# Mutations in a minibinder against an Hcp1 family protein

The target was an Hcp1 family type VI secretion system effector from Rhodospirillales. Its site consisted mainly of β-strands, with an edge open to backbone pairing, a hydrophobic face and flanking loops.

Target sequence: MAIYLKYASIKGDVTAEGFKDYIQLSSFQFGLGRGVASPLGSAADREASHPSLSEITVTKEYDVASSDLLKESLSGDGTAKANFAFTRTKSGGTGAEKYLEIKLEDVIISGYSMSSGGDRPAESISMNYVKIEFGNIPMKPDGTPDTSVKVSYDLAKMKMG

Starting sequence of the 74-residue minibinder: QSLREFQRALIRLMARIFGASGVTDDDFDRILDVEVRLQFQANEESWRFYVYEVDPDDPRRRRVLLAWESPDNQ

Computed backbone of the complex, before any changes:
């Protein structure tokens, strides 16, 4: 399985068919739930009733995209789009198929850290966003594509009412 | 468009993607009646999707309501 990222116009070094210039990721994490509910003082009921989507956290090895992503984390204006492709080996054929796609809109890189400890640094990147969409192109038992399904949420609509 | 409607729709989508049969209407009713957390994690070897309830008195304690993991999860 491989996880690929397309972040704005930043180019990575992926060469897989259909994912040329994507950024290869080592891991992806998403959560949905109540944010940290402990404001200053003990008025936690204000914060505890505030449901939130977590920031998305990814990890990757240092690669050709790292300097551009770091620059983005320092100077990004919150208009970026990010597209994550989750792939597996195609059943009964050659190549890879996308089993899950996650799209973010109005993205800010909210955290960027690098740790040493091997030949290539490992990097952790956190992303804040306004809209998230989960999508899938399911496969029929015979290996042909079925109808795609998408689920999305827009934080601006929730906040703007 | 509510967050709960999104949670329900996302759980249904993940069930389709990961081939998890057996999520019942009772399971969804339970999920909708309590405050739950969702977590999706993936790497190059495995994936995990959890739906769990957090103990309001101890956030480190969790009650897993649904769990789907790749067969080769390590």

All structures and effects on binding were computed, and none was tested by experiment. Each trial mutated the best design so far, called the parent sequence, and mutations were kept only if they ranked higher.

## The N-terminus and first helix

Trial 1 changed binder Gln1 to Ser, and computed binding stayed about level. Neither side chain made a lasting contact with the target, so there was probably little to gain or lose at this chain end.

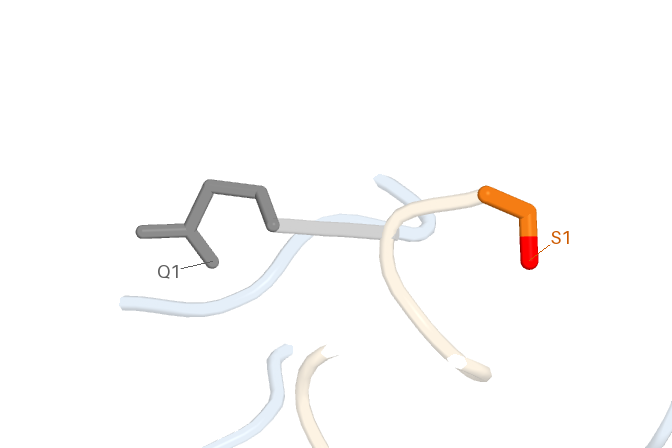
Binder Gln1 to Ser, with the old side chain gray and the new one orange; target residues, blue in close-ups, are too distant to appear here. Each close-up shows one of several predicted models, with close polar atoms joined by dashes; the discussion ignores those that don't recur across predictions.

In trial 2, binder Leu10 to Gly ranked lower. Leucine had reached from the first helix to target Phe134, whereas glycine only grazed target Val151, and binder Leu13 lost its own contact with that valine. Removing the side chain probably left a hydrophobic gap and may have loosened the helix.

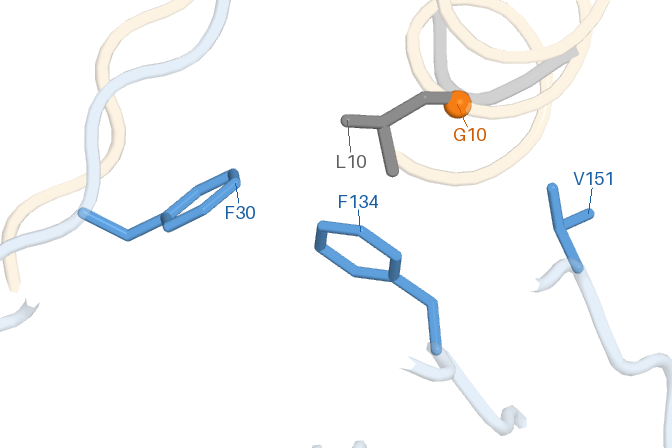
Binder Leu10 to Gly, with target Phe30, Phe134 and Val151.

Trial 3 combined binder Phe6 to Arg with Arg37 to Pro and was predicted to be damaging. Phe6 had nestled among target Leu32, Phe134, Val151, Ser152 and Tyr153, while Arg37, in the first strand, lay against target Gly33. Neither replacement could be placed reliably. Charge suits a hydrophobic patch poorly and proline disrupts strands, so either mutation could have been responsible.

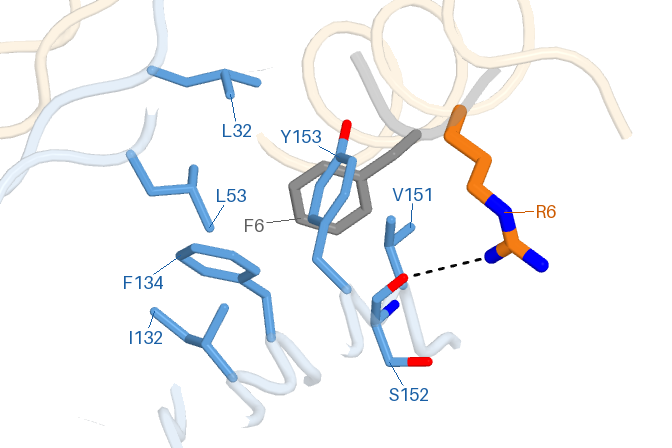
Binder Phe6 to Arg, with target residues including Leu32, Phe134, Val151 and Tyr153.

## The binder's sheet

Trial 4, binder Arg37 to Glu together with Glu45 to Asp, was predicted to be tolerated, without a gain. Glu37 still rested on target Gly33, and loop residue 45 still only brushed target Met1. Neither contact involved a charged side chain on the target, which may explain why reversing one charge and shortening an acid mattered little.

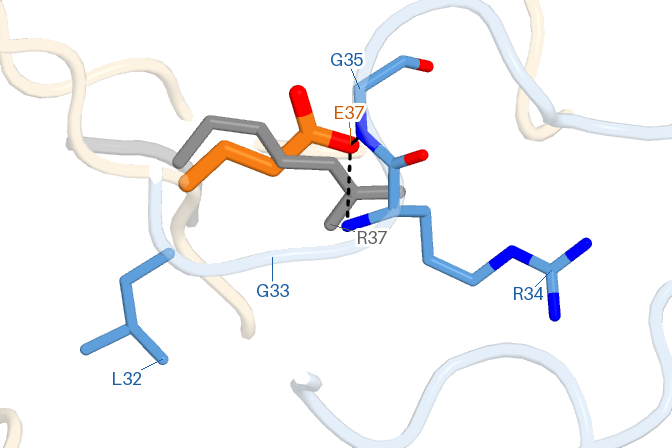
Binder Arg37 to Glu, with target Leu32, Gly33, Arg34 and Gly35.

With binder Ser70 to Met in trial 5, computed binding went up. This third-strand serine had no stable partner, whereas methionine lightly touched target Met1, and binder Trp47 gained contact with target Phe86. The longer nonpolar side chain may have improved local packing, although its own contact was faint. Met70 entered the parent sequence.

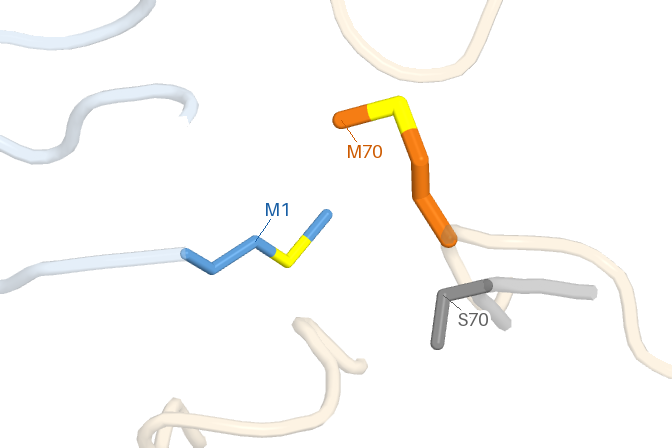
Binder Ser70 to Met, with target Met1.

## The loop before the first strand

In trial 6, binder Glu35 to Tyr came out behind in the prediction. Glutamate had lain against target Arg34, but tyrosine met target Gly31, Leu32 and Gly33, and the binder shifted. Backbone hydrogen bonds from binder Leu38 to target Leu32 and binder Phe40 to target Phe30 disappeared. A new one from binder Val36 to target Leu32 apparently did not compensate.

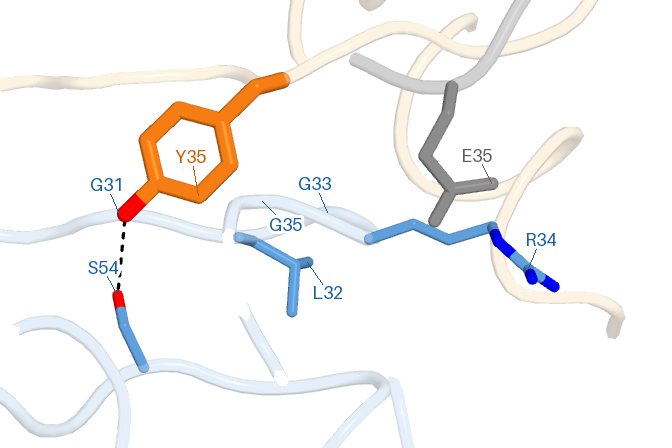
Binder Glu35 to Tyr, with target Gly31 through Gly35 and Ser54.

Trial 7 changed binder Glu35 to Gln, and computed binding went down. Glutamine contacted target Val36 in place of Arg34. Binder Leu38, Phe40 and Ala42 lost their backbone hydrogen bonds to target Leu32, Phe30 and Phe28, respectively. As with tyrosine, disturbed strand pairing was the likely cost.

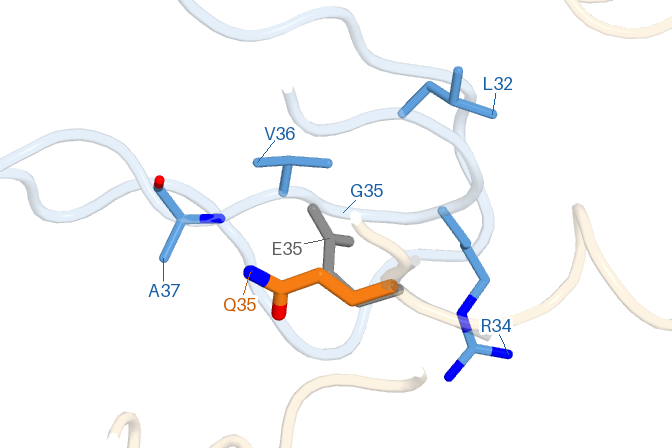
Binder Glu35 to Gln, with target residues including Leu32, Arg34 and Val36.

## The target's hydrophobic face

Binder Leu10 to Ser, in trial 8, ranked far lower. Serine still touched target Phe134, but put a small polar group in nonpolar surroundings. Burying a hydroxyl without a hydrogen-bond partner is costly, which could explain why the penalty exceeded that of glycine.

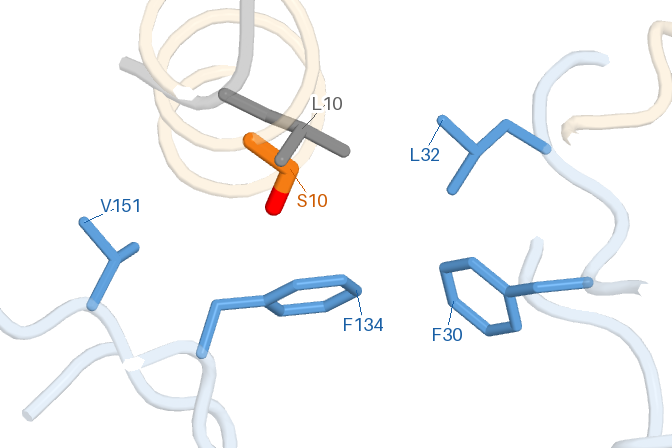
Binder Leu10 to Ser, with target Phe30, Leu32, Phe134 and Val151.

Trial 9, binder Trp47 to Ala, was predicted to be advantageous. The second-strand tryptophan had contacted target Met1, Phe86 and Thr87, while alanine met target Tyr99. Binder Ile17 and Met70 also reached that tyrosine, and binder Asp72 hydrogen-bonded to the backbone of target Thr89. The bulky ring may have been holding these surfaces apart. Ala47 was carried forward.

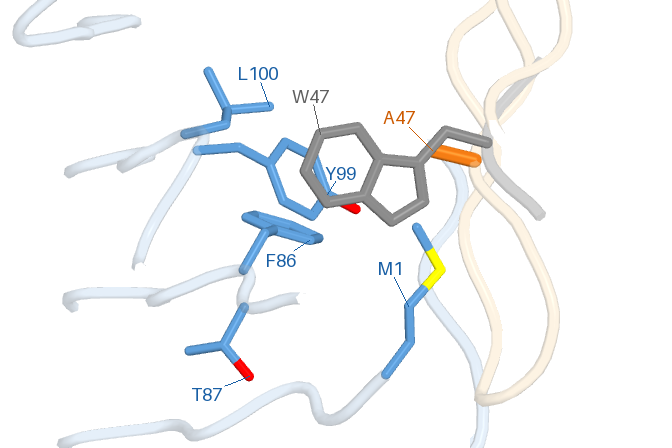
Binder Trp47 to Ala, with target Met1, Phe86, Thr87, Tyr99 and Leu100.

## The strand edge near target Arg34

In trial 10, binder Glu35 to Asn left computed binding essentially unchanged. In this parent sequence glutamate formed a salt bridge with target Arg34, which asparagine hardly reached, while binder Asn73 gained contact with target Lys90. No strand pairing was lost, suggesting that it mattered more than the salt bridge.

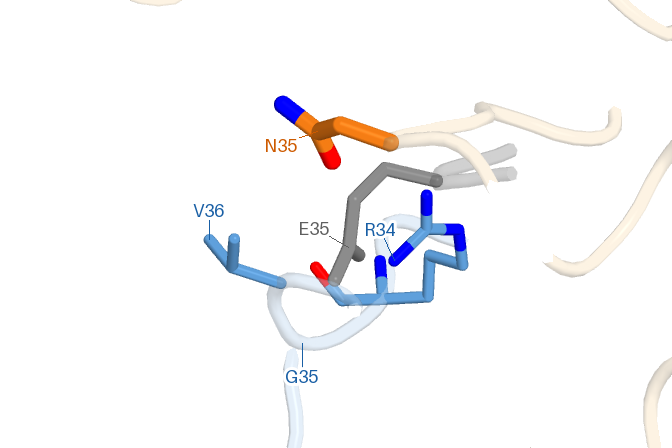
Binder Glu35 to Asn, with target Arg34, Gly35 and Val36.

Binder Arg37 to Gln, in trial 11, ranked alongside the parent sequence and was not kept. Both side chains leaned on target Gly33, a contact that apparently needed no positive charge.

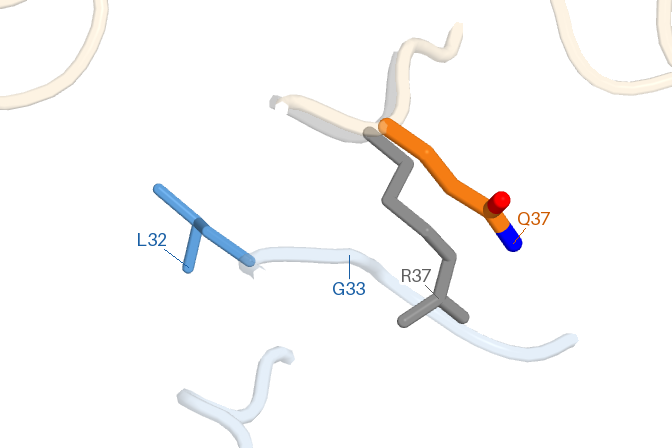
Binder Arg37 to Gln, with target Leu32 and Gly33.

Trial 12 paired binder Glu35 to Trp with Leu38 to His and came out behind in the prediction. Tryptophan lay against target Arg34 without the salt bridge. Histidine preserved the backbone hydrogen bond to target Leu32 but lost leucine's packing there. Bulk in the loop or polarity in the strand may have hurt, but the trial did not separate them.

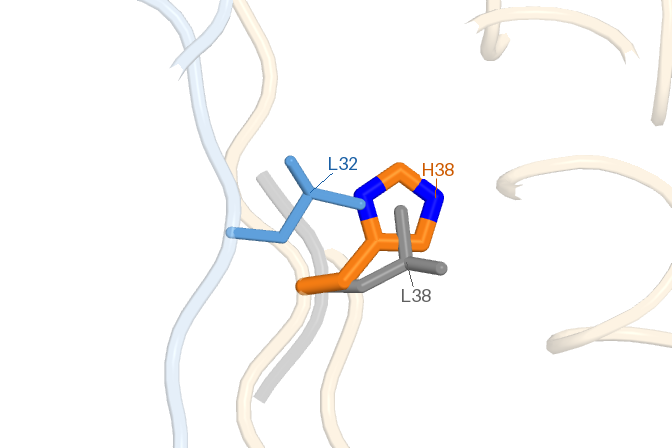
Binder Leu38 to His, with target Leu32.

## In and around the helices

Trial 13 applied binder Gln1 to Ser to the updated parent sequence, and the prediction was again neutral. Both residues remained without a persistent partner on the target.

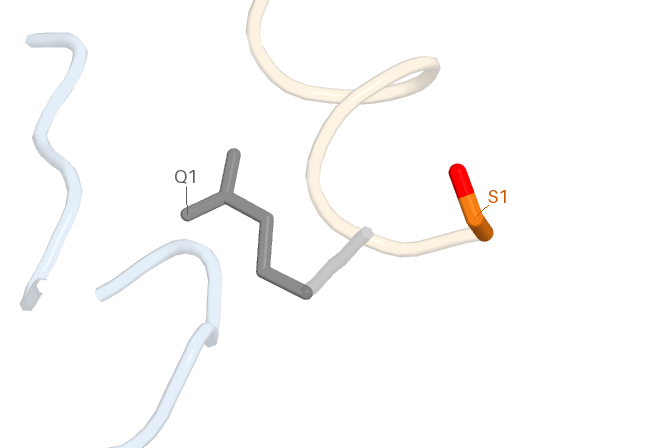
Binder Gln1 to Ser, with no target residue near enough to show.

In trial 14, binder Leu10 to Val was predicted to be tolerated, and leucine stayed. Valine maintained the contact with target Phe134. Nearby, binder Phe6 gained target Ile132, while binder Leu13 and Phe40 lost target Val151 and Ile102, respectively. Set against glycine and serine, this suggested that the position needed a hydrophobic side chain but allowed some variation in size.

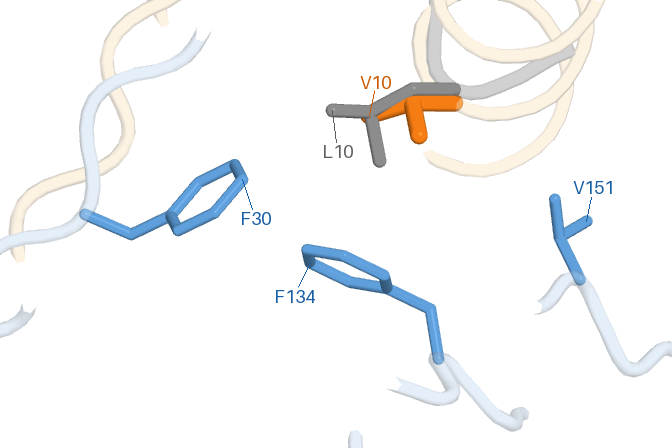
Binder Leu10 to Val, with target Phe30, Phe134 and Val151.

Binder Phe28 to Ile, in trial 15, ranked higher and joined the parent sequence. Neither residue at this second-helix position engaged the target steadily, and binder Leu38 lost its packing against target Leu32. The contacts did not explain the gain.

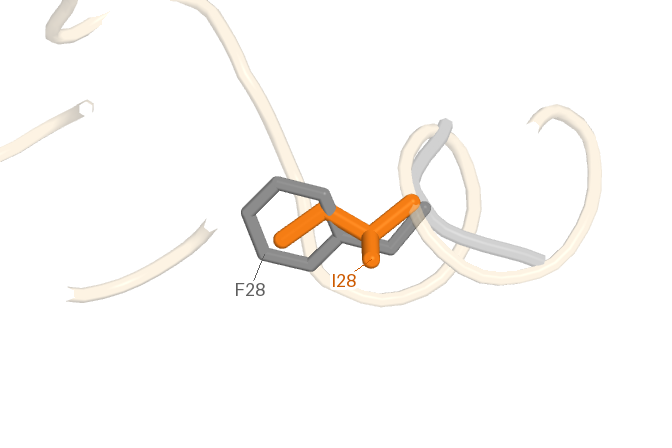
Binder Phe28 to Ile, with no target residue near enough to show.

## The first strand and C-terminal loop

Trial 16 combined binder Arg37 to Gln with Asp72 to Leu and came out ahead in the prediction, so both were kept. Arg37 had rested on target Gly31 and Gly33, whereas glutamine hydrogen-bonded to the backbone of target Arg34 and touched target Val36. Asp72 had hydrogen-bonded to target Met1 and Thr89. Leucine fitted against target Met1, Arg88 and Tyr99 while holding Thr89 through its own backbone.

Further hydrogen bonds linked binder Ile17, Pro56 and Asn73 to target Arg88, Arg34 and Met1, respectively, although binder Met70 lost contact with that methionine. Leucine's nonpolar packing was a plausible source of the gain, since Gln37 alone had been neutral earlier. However, glutamine made different contacts here, so the credit remained with the pair.

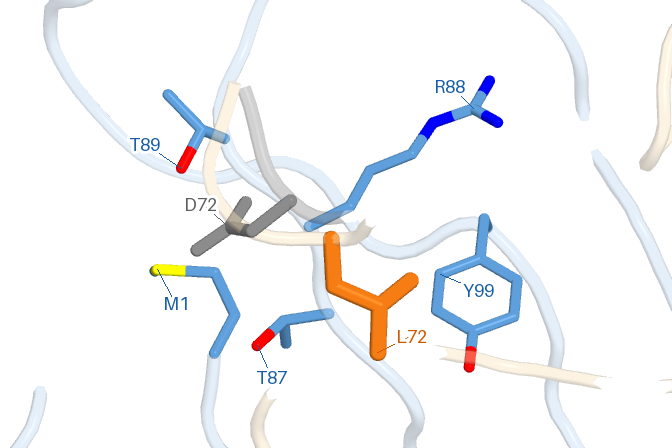
Binder Asp72 to Leu, with target Met1, Thr87, Arg88, Thr89 and Tyr99.

## The whole interface

The best design carried Phe28 to Ile, Arg37 to Gln, Trp47 to Ala, Ser70 to Met and Asp72 to Leu. It ranked far higher than the start, and its interface was predicted with confidence.

Final sequence: QSLREFQRALIRLMARIFGASGVTDDDIDRILDVEVQLQFQANEESARFYVYEVDPDDPRRRRVLLAWEMPLNQ

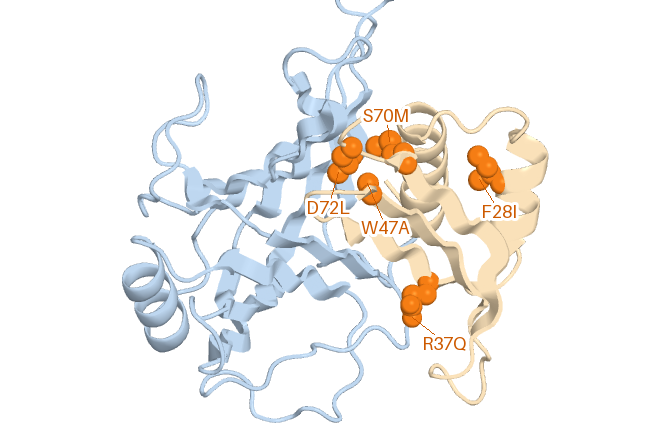
The final complex, with the target pale blue, the binder pale orange and side chains that differ from the start as orange spheres.

The predictions favored a binder strand paired with the target's edge, joining the backbones of binder Leu38, Phe40 and Ala42 to target Leu32, Phe30 and Phe28. They also favored a nonpolar helix face over target Phe134 and Val151, built from binder Phe6, Leu13, Met14 and leucine or valine at position 10. Around target Tyr99, the preferred binder had a small residue at 47 and longer nonpolar ones at 70 and 72, the last tested only together with Gln37. Isoleucine was preferred at binder position 28 for unclear reasons.

The predictions disfavored glycine and especially serine at binder position 10, tryptophan at 47, and replacements at 35 that disturbed strand pairing. Binder Arg6 with Pro37, and Trp35 with His38, were combinations to avoid.